# Designing a nanobody against a DUF2922 protein

The target is a DUF2922 domain-containing protein from Enterococcaceae, possibly a single domain of it. The starting binder is a 126-residue nanobody, numbered sequentially rather than by an antibody scheme.

Target sequence: MAKKSTMTEVLHLVFSNSSNKETVLKIANPKADLTRDRIEEVMISIIESSIFYWIEDSTVAKEAYIRRVYVDELVSIS

Starting design: QVQLVESGGGLVQAGDSLRLSCAASGRTRSLPEVGWFRQALGKEREFVAVINWNGDDTYYTDSVKGRFTISRDNAKNTVYLQMNSLKPEDTAVYYCARVLLKFSESVRRGRGVDYWGQGTQVTVSS

Predicted structure:
């Protein structure tokens, strides 16, 4: 069994508009101590900043989730 | 700088109707979703109703369902709360709120509001 196991975490922030078109921001390696309330605050701040072109008058924060991918290297031939 | 101004409150008798208005002004951002909340004397603020941008999704707290109707006029940047069959238990200060989270349990608790109006008093006597 290879000793090199990796895990990556990507936080997905999902926004939607009045046509239900979704935009997803991906944030790599999110802090382990993030709370639901803090994530909501970040998404609200993003909308209020209007920093991204896809932010429209109808844009709201819809959901957030973390995608975790575990990779166990079973064979390493070198 | 969003300013939300409620109007239409007053003193009425049980069974009467009132229509509240919430107008946005200032250097505006739009009103993606708008909620009405109310706070009776000595109680915590509670969710009443919410409407999305298109006006095609509305949600109400159970105690007002069938009596209150939320609507909006995007051309006037205004949201309305039609309150029919008013009861003494509807007596409260009514606040409108600009909401940036899609409606959820967090919004019912007042999360996702970036601006609150100053409130308008509704008093329903028996």

All structures and outcomes here come from computation, and no affinity has been measured.

The binder's CDR3 lies across a helix and a strand of the target. Its Leu100 packs on target Ile44, Ile47 and Glu48, and its Leu101 on Glu40 and Ile44, while Leu100 and Lys102 form backbone hydrogen bonds with Ala61 in the strand. Binder Arg111 makes salt bridges with the helix's Asp37, Glu40 and Glu41. CDR1 and CDR2 mainly meet the target's loops, around Ser18, Ser50, Asp57 and Ser58.

Each candidate is made from the working design, the best so far, and compared with it.

## 1. L101Y/K102D

L101Y/K102D is predicted to be very damaging, and the model cannot place the binder reliably. Binder Leu101 normally rests against target Glu40 and Ile44, and Lys102 against Val60 and Lys62. Tyrosine may be too bulky and aspartate too short to preserve this packing, though their effects cannot be separated.

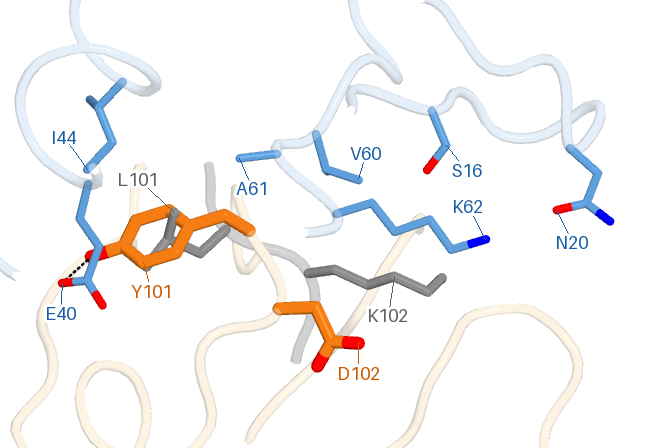
L101Y/K102D near target Glu40, Ile44, Val60 and Lys62, with old side chains gray, new ones orange and target residues blue. Only one of the repeated predictions is pictured each time, with dashes for its possible hydrogen bonds; the text counts only contacts that most of the models share.

## 2. K102F/R111K/D114Y

With K102F/R111K/D114Y, the modelled interaction gets much weaker and no dependable pose emerges. Lysine keeps the charge of binder Arg111 but lacks its guanidinium group, which suits the clustered carboxylates of target Asp37, Glu40 and Glu41. The new aromatic rings in CDR3 could also be responsible.

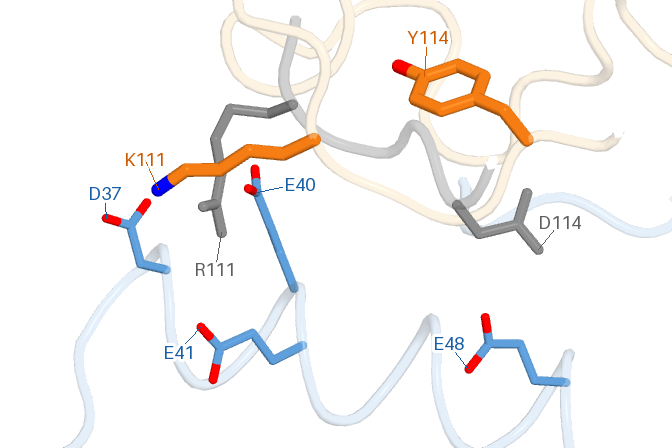
R111K and D114Y with target Asp37, Glu40, Glu41 and Glu48.

## 3. P32L/L101Y/G112E

P32L/L101Y/G112E is far less likely to bind, by the model, and its placement is uncertain. Binder Pro32, which packs on target Ser58, gives way to a more flexible residue, and tyrosine again replaces Leu101. Gly112 only grazes target Ile44, but a glutamate there could be repelled by the acidic helix.

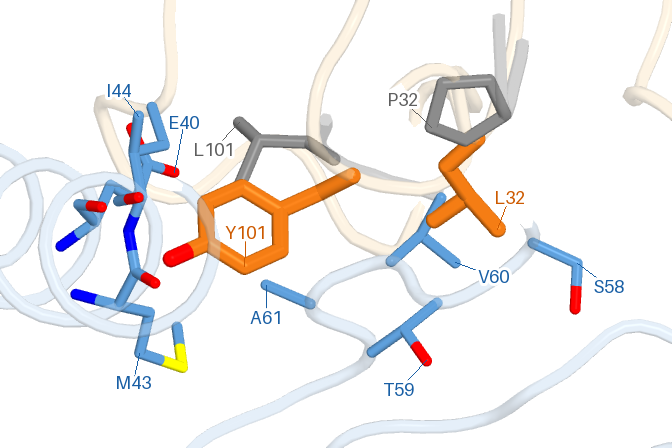
L101Y and P32L laid onto the earlier pose, with target Glu40, Ile44 and Ser58.

## 4. K102R/S106K

K102R/S106K is expected to reduce affinity, and yields no trustworthy pose. Binder Ser106 hydrogen-bonds to target Glu40, so lysine looks like a sensible charge match, yet it may be too long for that spot. Arginine at 102 also keeps a positive charge beside target Lys62.

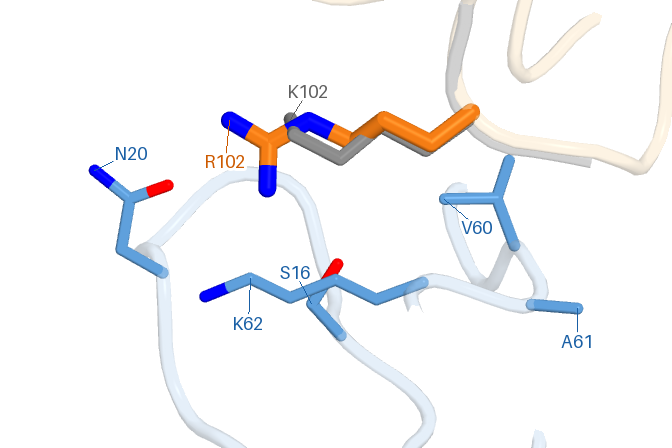
K102R with target Val60, Ala61 and Lys62.

## 5. R29P/N54S

R29P/N54S is predicted to be tolerated, with no real gain, so the working design stays. Binder Arg29 hydrogen-bonds to target Ser50, and Asn54 to the backbone of Ser18, whereas neither replacement holds a lasting contact. These bonds appear dispensable, perhaps because water can readily substitute for them.

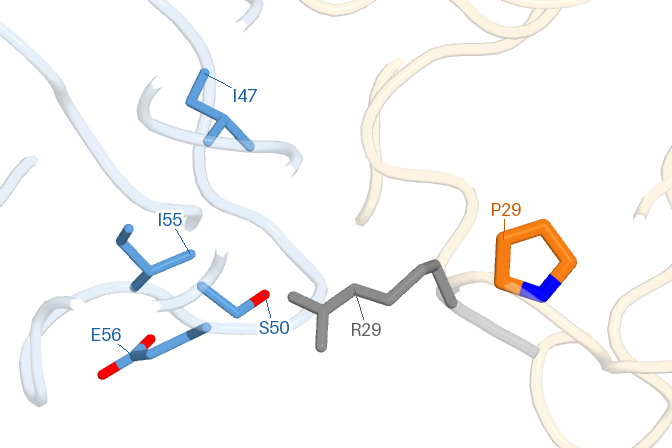
R29P with target Ile47, Ser50, Ile55 and Glu56.

## 6. L101V/S106I

The modelled interaction weakens sharply with L101V/S106I, leaving the pose unresolved. Valine has less reach than binder Leu101 toward target Glu40 and Ile44. Isoleucine at 106 lacks the hydroxyl that bonds to Glu40. Either loss could loosen the hold on the helix.

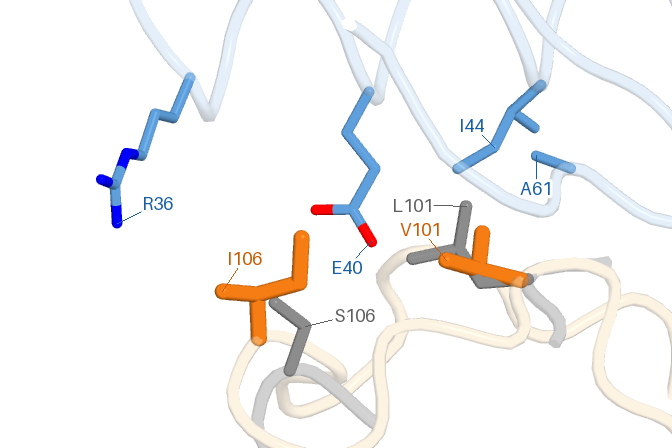
L101V/S106I with target Arg36, Glu40, Ile44 and Ala61.

## 7. R29G/E33P/D114S

R29G/E33P/D114S is predicted to be advantageous and becomes the working design. Binder Asp114 sits close to the like charge of target Glu48, whereas serine hydrogen-bonds to it. Gly29 gives up the bond to target Ser50, and Pro33 keeps the packing on Val60.

Elsewhere, binder Trp53 gains packing on target Asn17 and Val60 and a hydrogen bond to the Ser58 backbone, while Ser30, Pro32 and Asn54 lose contacts. Relief of charge repulsion is a plausible explanation, but no single replacement is isolated.

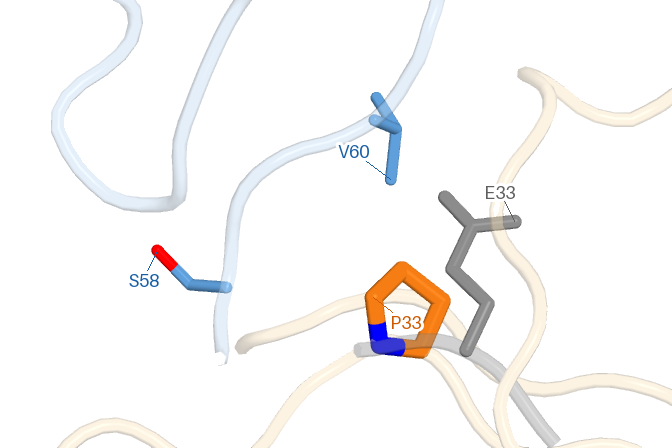
E33P with target Ser58 and Val60.

## 8. L101G/S114T

L101G/S114T is predicted to be very harmful, and the binder finds no convincing position. Glycine removes the binder side chain that covers target Glu40 and Ile44. Threonine keeps a hydroxyl that could bond to target Glu48, so it seems the milder change.

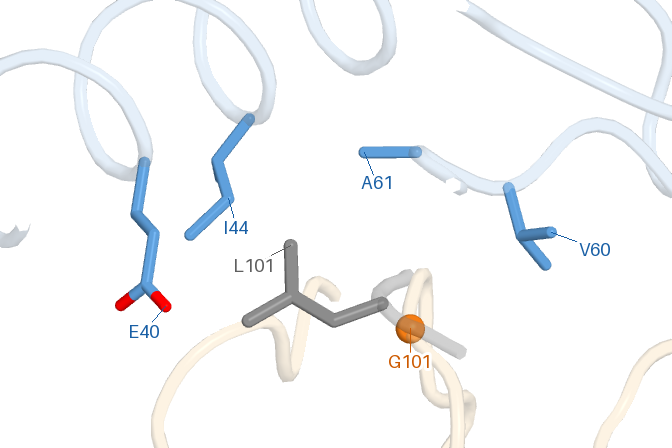
L101G laid onto the earlier pose, with target Glu40, Ile44, Val60 and Ala61.

## 9. L101G/V113A

L101G/V113A is expected to reduce affinity greatly, again without a reliable pose. Binder Val113 has no persistent target contact, although it may support the loop. The replacement shared with the previous candidate points to Gly101, which probably leaves a gap against the helix and makes CDR3 floppier.

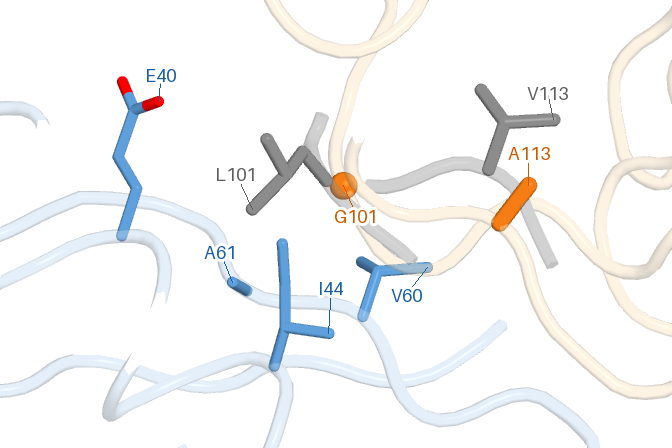
L101G/V113A with target Glu40, Ile44, Val60 and Ala61.

## 10. L101M/K102E

With L101M/K102E, the modelled interaction gets stronger, and both replacements are carried forward. Binder Met101 packs on target Glu40 and Ala61, where leucine packs on Glu40 and Ile44. Glu102 retains the backbone bond to Ala61 and the packing on Lys62.

Methionine's flexible, unbranched chain may fit well between helix and strand. Glutamate may complement Lys62 while reaching farther than aspartate, although no salt bridge appears. The credit belongs to the pair.

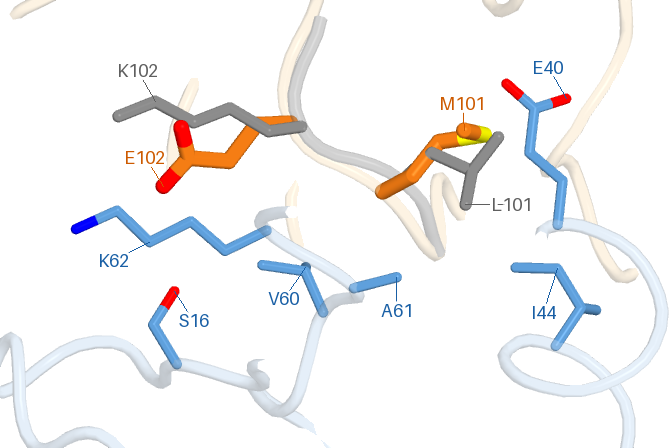
L101M/K102E with target Glu40, Ile44, Ala61 and Lys62.

## 11. S30K/W53T

S30K/W53T is much less likely to bind, by the model. Binder Lys30 still contacts target Ser18 but lacks Ser30's backbone bond to Ser58. Trp53 spans target Asn17, Ser18, Ser58 and Val60, whereas threonine merely brushes Ser18.

Binder Arg98 gains a bond to the backbone of target Thr59, but Leu100, Glu102 and Arg111 all lose contacts. Loosening CDR1 and CDR2 together seems to disturb CDR3 too.

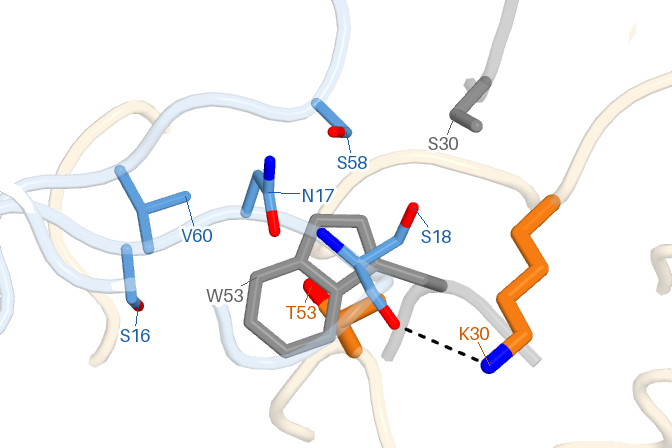
W53T and S30K with target Asn17, Ser18, Ser58 and Val60.

## 12. W53T/V99I

W53T/V99I is predicted to be harmful. Binder Thr53 packs on target Ser18 and Ser58, but loses tryptophan's contacts with Asn17 and Val60 and its bond to the Ser58 backbone. Ile99, like valine, hardly reaches target Val60. Binder Met101 also leaves Ala61 and Ser106 releases Glu40, suggesting a small shift in CDR3.

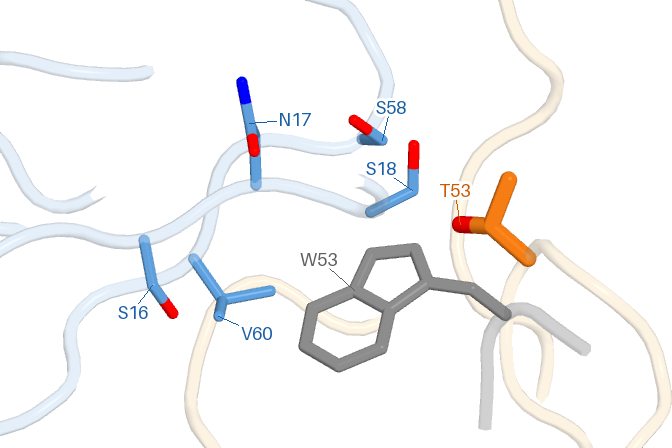
W53T with target Asn17, Ser18, Ser58 and Val60.

## 13. S30K/P33Q

S30K/P33Q is predicted to be harmless but no better, and is not kept. Binder Lys30 trades serine's hydrogen bonds with target Ser18 and Ser58 for glancing contacts along the loops. Gln33 packs on target Val60 as proline does, while Trp53 moves off it. The contacts do not explain why these losses cost so little.

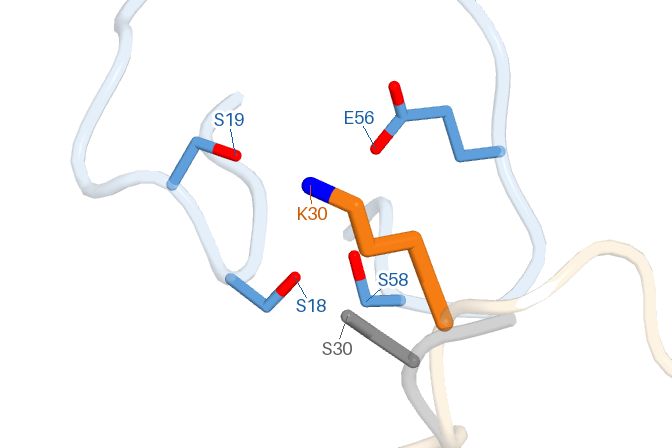
S30K with target Ser18, Ser19, Glu56 and Ser58.

## 14. W53R/E102Y

The modelled interaction gets far weaker with W53R/E102Y. Binder Arg53 hydrogen-bonds to target Ser16 and the Ser58 backbone, but no longer packs on Asn17, Ser58 or Val60. Tyr102 only skims the target strand, losing the backbone bond to Ala61 and the packing on Lys62. The new polar contacts apparently cannot compensate.

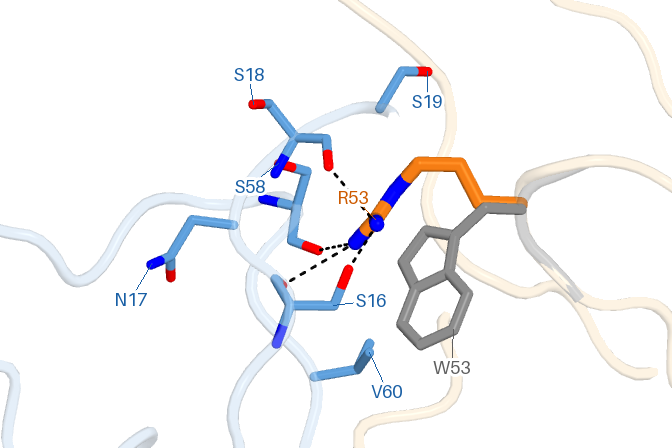
W53R, with the old binder laid onto the new pose, near target Ser16, Ser18, Ser58 and Val60.

## 15. L31F/R98E/E102S

L31F/R98E/E102S is predicted to be severely damaging, and no clear pose remains. Binder Arg98 hydrogen-bonds to the backbone of target Asp57, which a glutamate side chain cannot mimic, and the new charge may repel that acidic loop. Ser102 offers less packing for target Lys62, while Phe31 adds bulk where leucine scarcely meets Ser58.

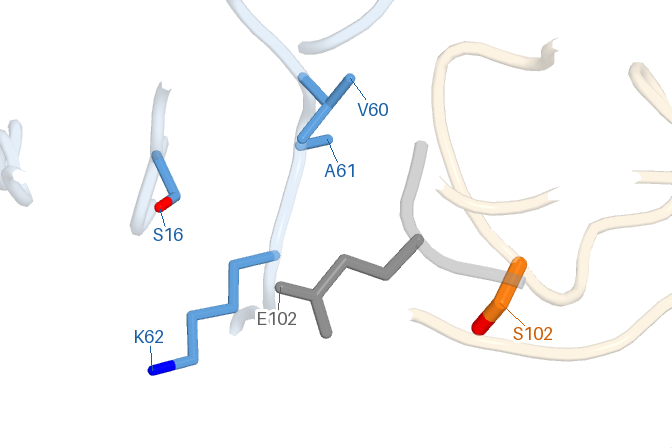
E102S with target Val60, Ala61 and Lys62.

## 16. P33Q/W53T

P33Q/W53T is expected to enhance affinity and becomes the working design. Binder Gln33 keeps the packing on target Val60. Thr53 now preserves tryptophan's contacts with Asn17 and Val60 and its bond to the Ser58 backbone. Binder Pro32 gains packing on target Asp57, and Asn54 packs on Ser18 and hydrogen-bonds to Asn20.

W53T features in weaker candidates and P33Q in a neutral one, so their effects appear to depend on context. Together they may let CDR2 settle closer to the target.

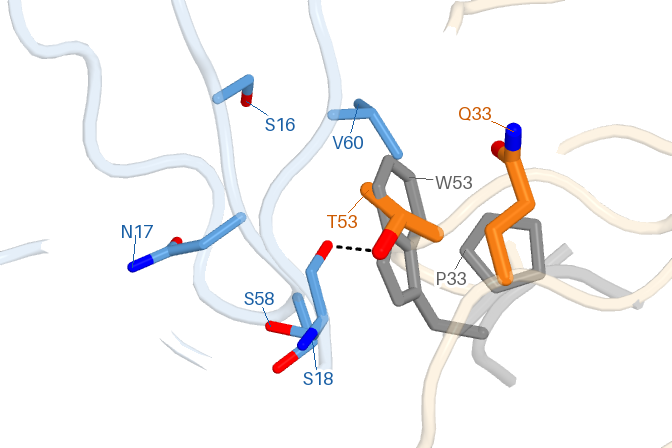
W53T and P33Q with target Asn17, Ser18, Ser58 and Val60.

## 17. P32D/M101F/R111Y

By the model, P32D/M101F/R111Y is far less likely to bind, and its orientation is undetermined. Binder Asp32 puts a like charge where proline packs on target Asp57. Phe101 brings a rigid ring to methionine's place against Glu40 and Ile44, and Tyr111 cannot form arginine's salt bridges with Asp37 and Glu40. Any of these could contribute.

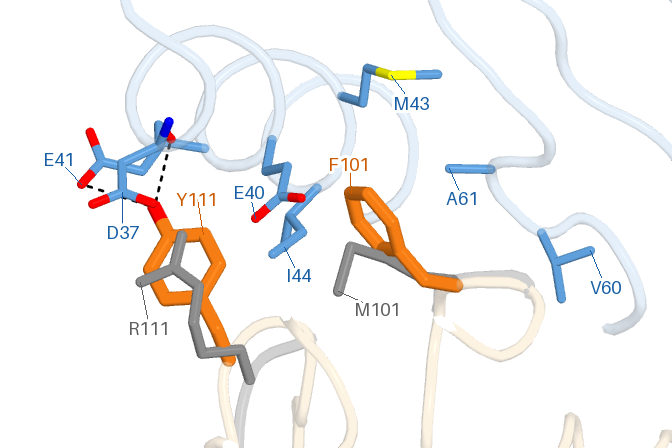
M101F and R111Y with target Asp37, Glu40, Glu41 and Ile44.

## 18. T53V/G112W

T53V/G112W is predicted to be damaging. Binder Val53 packs on target Asn17, Ser18 and Ser58, but loses threonine's Val60 contact and its bond to the Ser58 backbone. Trp112 adds packing on target Glu40, Glu41 and Ile44 and a bond to Glu40.

However, binder Arg111 loses its packing on target Asp37 and its bond to that backbone, and Pro32 leaves Asp57. The large ring may gain its contacts at its neighbour's expense.

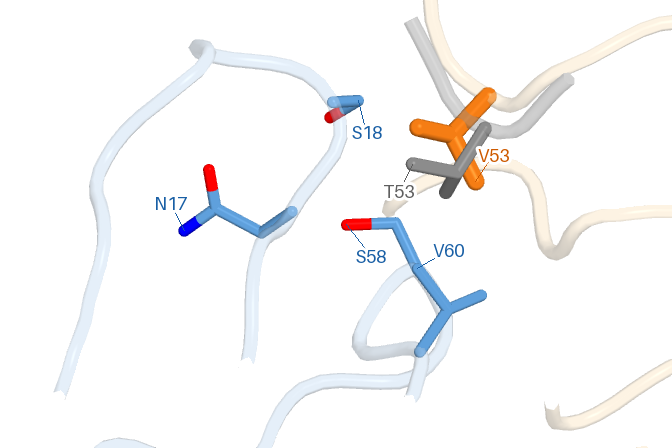
T53V with target Asn17, Ser18, Ser58 and Val60.

## The final design

The best design overall is candidate 16, which differs from the start by R29G/E33Q/W53T/L101M/K102E/D114S. Its predicted binding is far stronger than the start's, and its interface is modelled with confidence.

Final sequence: QVQLVESGGGLVQAGDSLRLSCAASGRTGSLPQVGWFRQALGKEREFVAVINTNGDDTYYTDSVKGRFTISRDNAKNTVYLQMNSLKPEDTAVYYCARVLMEFSESVRRGRGVSYWGQGTQVTVSS

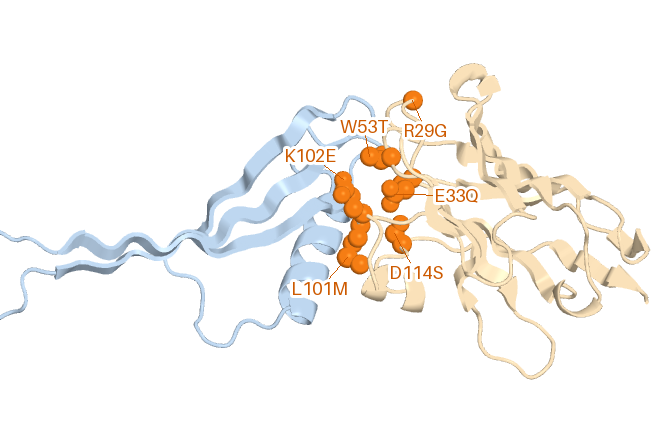
The final complex, with the target pale blue, the binder pale orange and side chains that differ from the start as orange spheres.

## What this target wants

The predictions favor a CDR3 that joins the target's helix to its strand. Binder Leu100 covers Ile44, Ile47 and Glu48, and the backbone at 100 and 102 bonds to Ala61. Position 101 suits leucine or methionine against Glu40 and Ile44, with methionine plus Glu102, beside target Lys62, the preferred pairing. Along the acidic helix, the favored binder residues are Arg111 for Asp37 and Glu40, Ser106 for Glu40, and a neutral Ser114 beside Glu48.

At the target's loops, the predictions favor binder Gln33 and Thr53 together on Val60, with Thr53 also bonding to the Ser58 backbone and Asn54 to Asn20. Binder residues 27 to 30 and Arg98 supply hydrogen bonds around target Asp57.

The changes to avoid are aromatic or very small side chains at binder 101 and 102, loss of Arg111, and acidic residues facing the target's own acidic patches. Since every candidate combines replacements, these preferences describe combinations more securely than single residues.